Substitutions in an antibody Fv against a Chitinophaga sorting domain protein

The starting design is an antibody Fv modelled against a loop and neighbouring strands of the Por secretion system C-terminal sorting domain-containing protein from Chitinophaga sp. CF118. All structures and outcomes here are computed, and none has been tested experimentally.

Target, possibly one domain of the protein: MYRFDGSTGLSGAAKVVVSPNPASSTLVVSTAPTSGAAKKQAASDGWDIREVRLSDKMGNLLRKQLFPAGTSRATINVEGLKPDVYILQTGNGKTFDTQQVIIAR

Starting design: VH: EVKLEESGGGLVQPGRSMKLSCVASGFKVSEYRANWVRQSPEKGLEWIAQILTEETNYETYYSDSVKGRFTISRDDSKSSVYLQMKNLRSEDMGIYYCTWTGSDFDNWGQGTSVTVSS VL: DVVMTQTPLSLPVSLGDQASISCRSSQSLVLLNGFIILHWYLQKPGQSPKLLIHRISNRFSGVPDRFSGSGSGTDFTLKISRVEAEDLGVYFCSQVVQNIRTFGGGTKLELK

Binder residues are marked HC (heavy chain) or LC (light chain), and unmarked residues are the target's. Numbering runs sequentially along each chain, without an antibody scheme.

The site centres on the target loop from D56 to L61. HC S103 hydrogen bonds to D56 and nearby D84, and HC T101 and LC R101 to N60. M58 lies against LC H39, LC L51 and LC H54, while HC R33, HC L52 and HC Y61 gather around L61. Further out, HC E55 and HC E59 form salt bridges with R63 and K64, and LC F35 and LC I37 cover I87. Each mutant is built on the best design so far, the baseline, and compared with it.

1. HC Y32→F / HC T56→S / HC G102→A is predicted to weaken binding. Phenylalanine lacks the hydroxyl of HC Y32, which hydrogen bonds to K82, and alanine adds bulk where HC G102 grazes D56, M58 and N60. Either could matter, as could trimming HC T56 beside L62 and R63, but the mutant cannot be placed reliably, so the cause stays open.

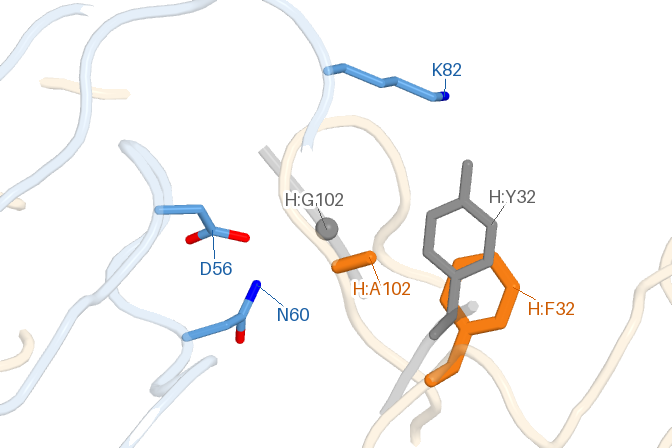
HC G102→A and HC Y32→F near D56, N60 and K82, with old side chains gray, new ones orange and target residues blue. In every panel, a dashed line is a polar contact in that particular model; the text follows the consensus of the predictions, so the two can differ.

2. With HC Y32→W / LC I37→N / LC H39→V, predicted binding is far weaker. In the baseline, HC Y32 bonds to K82, LC I37 rests on G59 and I87, and LC H39 touches M58 and hydrogen bonds to its backbone. No dependable pose emerges. Valine cannot make that bond and asparagine is a poor nonpolar substitute, so several losses may add up.

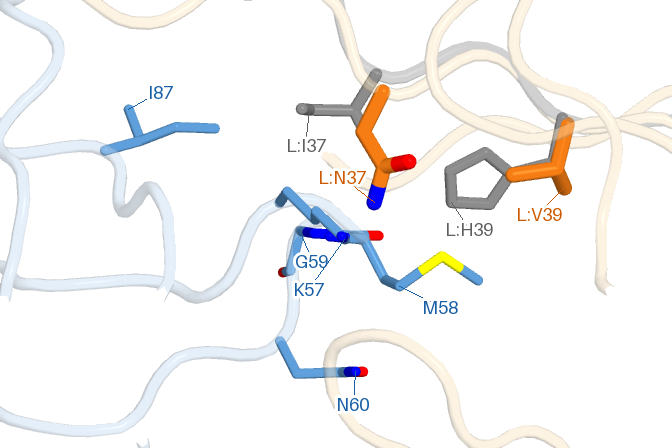
LC I37→N and LC H39→V, laid onto the baseline pose beside M58, G59 and I87.

3. HC E59→Y / LC L31→I / LC R55→L is far inferior by the score. It removes the charge that pairs with K64 and the arginine lying along K57, whereas LC L31 has no steady partner to lose. The salt bridge is a plausible cost, though the mutant's placement is too uncertain to tell.

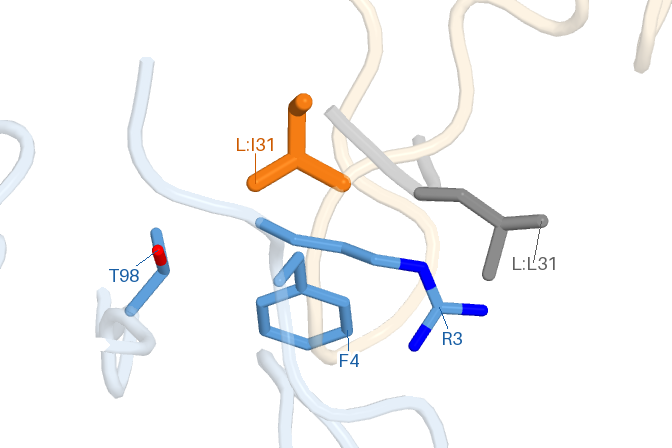
LC L31→I, laid onto the baseline pose near R3, F4 and T98.

4. HC T56→V leaves predicted binding about the same. Threonine only brushes L62 and R63, while valine, with a methyl in place of the hydroxyl, sits against L61, R63 and K64. However, HC R33 and HC Y61 let go of L61, which may cancel the gain. The starting design remains the baseline.

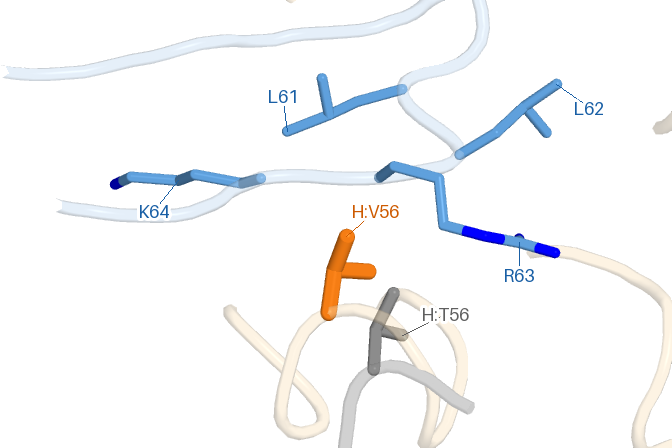
HC T56→V beside L61, L62, R63 and K64.

5. The modelled interface improves with LC V96→T, which is carried forward. Valine skims M58 and G59, and threonine has no steady contact here, so the local picture does not explain the result. The pose shifts: HC E31 gains a salt bridge to K82 and LC F35 reaches G59, while the bridge from HC E59 to K64 and some packing around L61 disappear.

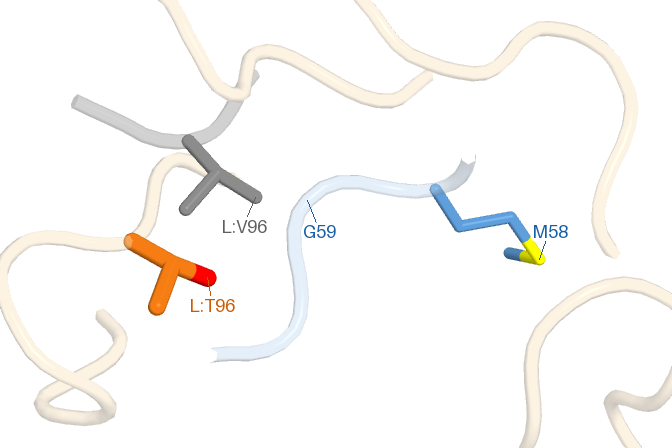
LC V96→T near M58 and G59.

6. LC I37→L is predicted to strengthen binding and joins the baseline. Isoleucine presses on G59, whereas leucine only grazes K57, M58, G59 and I87. The Fv shifts again, bringing LC L31 onto I87, LC L32 onto T98 and HC Y61 back onto L61, although HC E31 releases K82 and HC S103 loses its bond to D84. Moving the side chain's branch point may let its neighbours settle better.

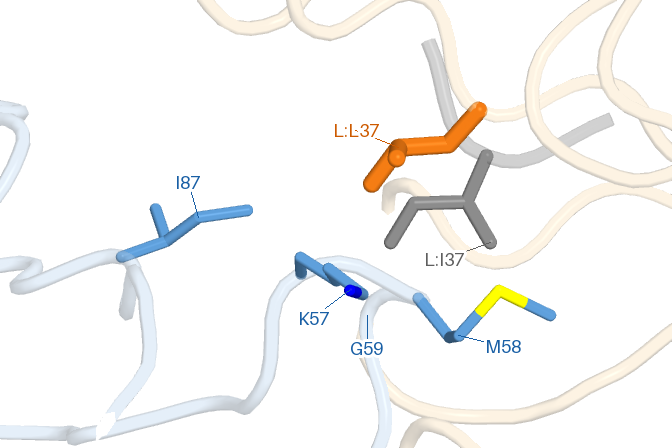
LC I37→L near K57, M58, G59 and I87, with the old binder laid onto the new pose.

7. With HC R33→W / LC L31→W / LC F35→Y, the modelled interface deteriorates sharply. Both tryptophans find additional partners, HC W33 at L61 and LC W31 at S55, K57 and G59. Yet LC Y35 lacks the phenylalanine's contacts with V85 and Q100, and the backbone of HC S103 loses its bond to D56. The combined bulk may force the accompanying shift in pose.

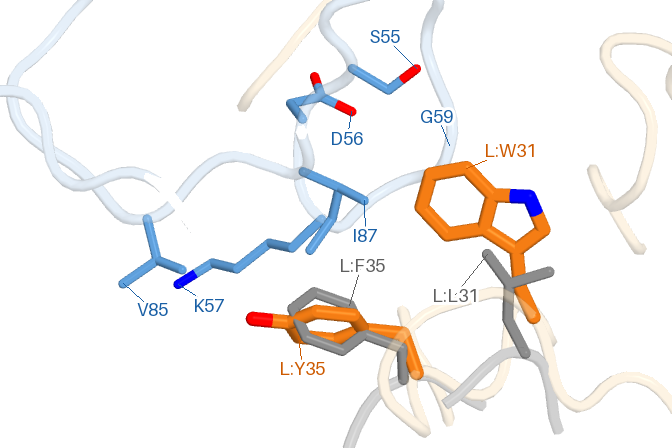
LC L31→W and LC F35→Y near S55, K57, V85 and I87, with the old binder laid onto the new pose.

8. HC T56→V, made on the present baseline, is inferior by the score. Valine again turns a glancing contact into a broad one, spanning L61 to K64. Meanwhile HC Y61 leaves L61, LC R101 loses its bond to N60, and LC T96 loses a bond it has by now formed to the M58 backbone. These losses seem to outweigh the local packing.

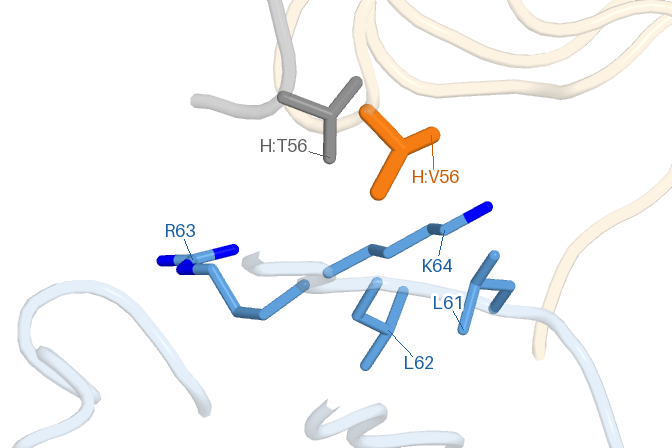
HC T56→V alongside the target stretch from L61 to K64.

9. Predicted binding is far stronger with HC R33→N / HC T56→V / LC I36→T, and all three enter the baseline. HC R33 leans on N60, whereas the shorter asparagine hydrogen bonds to the L61 backbone. HC V56 lies across L62, R63 and K64, and LC position 36 has no steady contact before or after. LC N99 also bonds to the L61 backbone and HC E31 regains K82, though HC Y61 leaves L61. Since valine alone does not help earlier baselines, the gain probably involves its companions, but their shares cannot be separated.

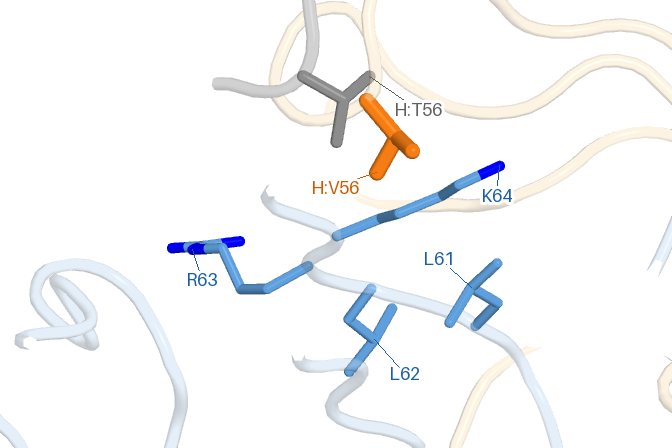
HC T56→V with L61, L62, R63 and K64.

10. LC L32→G is about level by the score and is not kept. Leucine spans T98, Q99 and Q100, while glycine scarcely reaches T98. Losing the whole side chain costs so little that this packing appears dispensable.

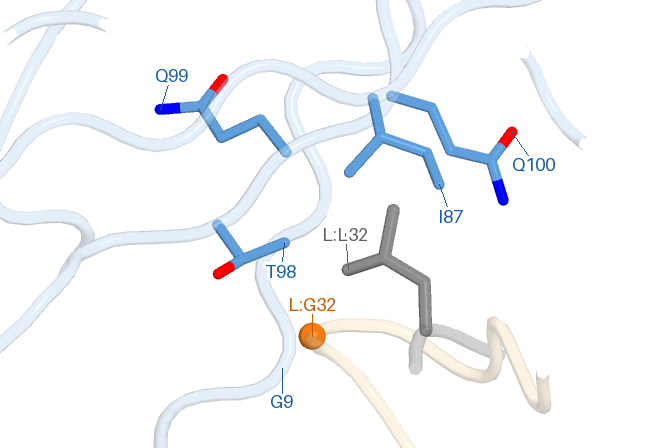
LC L32→G near T98, Q99 and Q100.

11. HC D104→Y makes no appreciable difference to predicted binding, so the baseline stands. Aspartate forms a salt bridge with K57 but sits near the negative D84. Tyrosine lies against K57 and hydrogen bonds to it. Giving up both attraction and repulsion for a neutral contact looks like an even trade.

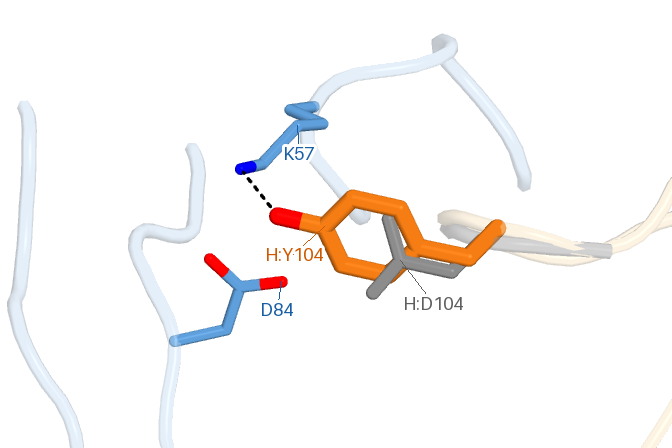
HC D104→Y with K57 and D84.

12. LC L37→K is predicted to weaken binding greatly. Where leucine touches the loop lightly, lysine presses on G59 and bonds to its backbone. The pose moves, taking LC L31 off F4 and I87 and LC L32 off Q99. A long, charged side chain probably suits this largely nonpolar spot poorly, even with a hydrogen bond to offer.

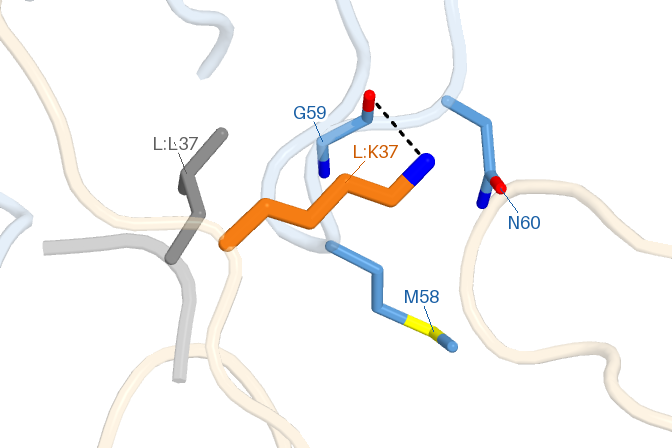
LC L37→K near M58, G59 and N60, with the old binder laid onto the new pose.

13. The modelled interface deteriorates markedly with HC V56→Y. Tyrosine keeps L62 and R63 but misses K64. HC Y61 returns to L61, but HC L52, HC E55 and HC E59 lose their packing against L61, R63 and K64 respectively. The ring appears too large to let this binder loop lie close to the strand.

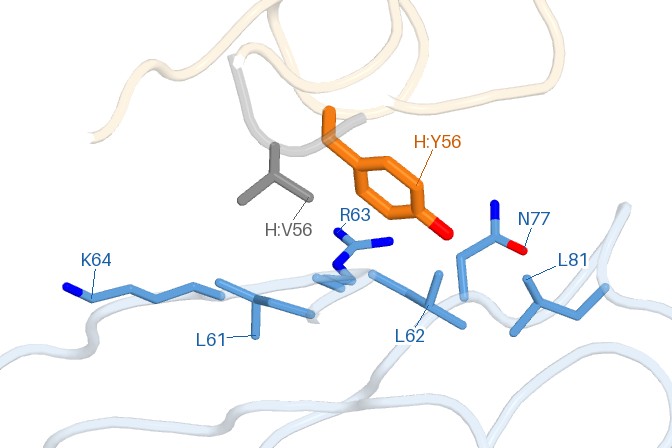
HC V56→Y near L61 to K64, N77 and L81.

14. LC R55→Y gives weaker predicted binding. Arginine lies along K57 and M58, despite sharing the lysine's charge. Tyrosine removes that repulsion but keeps only K57. Elsewhere, HC D104 replaces HC E31 as the salt bridge partner of K82, HC V56 leaves K64 and LC L31 leaves F4. The arginine's reach may be worth more than its charge costs.

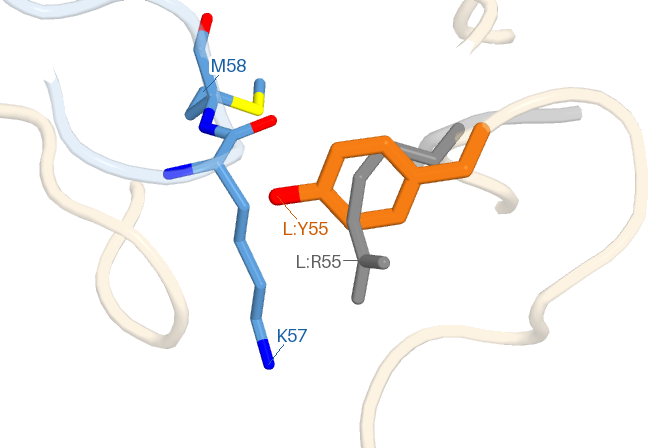
LC R55→Y beside K57 and M58.

15. LC Q27→N / LC H39→Y / LC H54→L is inferior by the score. LC position 27 has no steady contact either way. LC Y39 and LC L54 both stay against M58, and the tyrosine adds a bond to its backbone. However, LC T96 and LC N99 lose their bonds to the backbones of M58 and L61. That exchange may be the cost, though no single substitution can be blamed.

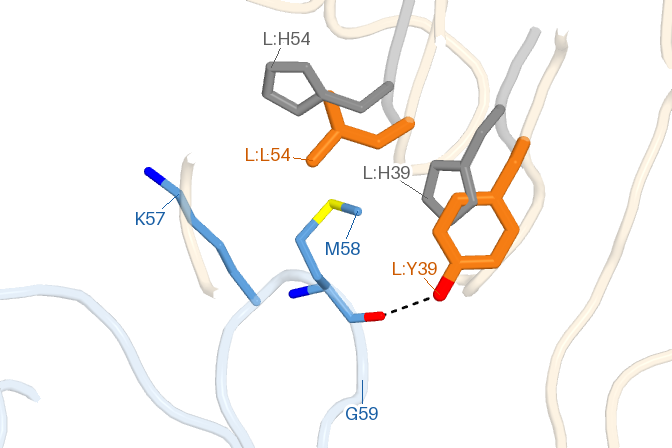
LC H39→Y and LC H54→L around K57, M58 and G59.

16. Predicted binding is essentially unchanged by LC L31→F, which is not kept. Phenylalanine retains F4 and I87 and extends to S55 and Q89, while LC L32 gains I87. Leucine apparently already supplies the useful packing here.

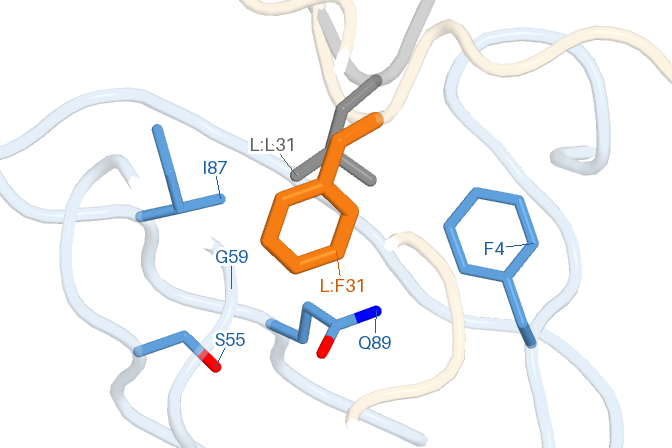
LC L31→F among F4, S55, I87 and Q89.

The best design overall is mutant 9, carrying HC R33→N / HC T56→V / LC I36→T / LC I37→L / LC V96→T. It is far superior to the start by the score, and its interface is modelled with confidence.

Final design: VH: EVKLEESGGGLVQPGRSMKLSCVASGFKVSEYNANWVRQSPEKGLEWIAQILTEEVNYETYYSDSVKGRFTISRDDSKSSVYLQMKNLRSEDMGIYYCTWTGSDFDNWGQGTSVTVSS VL: DVVMTQTPLSLPVSLGDQASISCRSSQSLVLLNGFTLLHWYLQKPGQSPKLLIHRISNRFSGVPDRFSGSGSGTDFTLKISRVEAEDLGVYFCSQTVQNIRTFGGGTKLELK

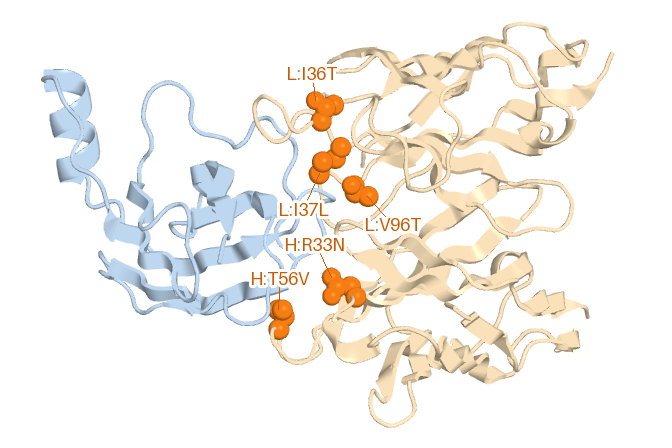
The final complex, with the target pale blue, the binder pale orange and side chains that differ from the start as orange spheres.

The predictions favor a binder that holds the D56 to L61 loop with compact polar side chains: HC N33 and LC N99 at the L61 backbone, LC T96 at the M58 backbone, HC T101 at N60 and HC S103 at D56 and D84. Packing surrounds these bonds, with HC L52 on L61, LC H39, LC H54 and LC R55 around M58, and LC F35 with leucine or phenylalanine at LC position 31 over I87. At the edges, acidic HC E31 and HC E59 meet K82 and K64, and HC Y32 also bonds to K82. LC position 32 tolerates glycine, and HC position 104 tolerates tyrosine.

They also favor leucine at LC position 37 and a small side chain at HC position 56, where valine is part of an improvement only in combination. They disfavor lysine at LC position 37, tyrosine at HC position 56 or LC position 55, and several enlarged aromatics at once. Extra contact at one position repeatedly fails to strengthen predicted binding when other positions lose their hold on the central loop and the surfaces beside it.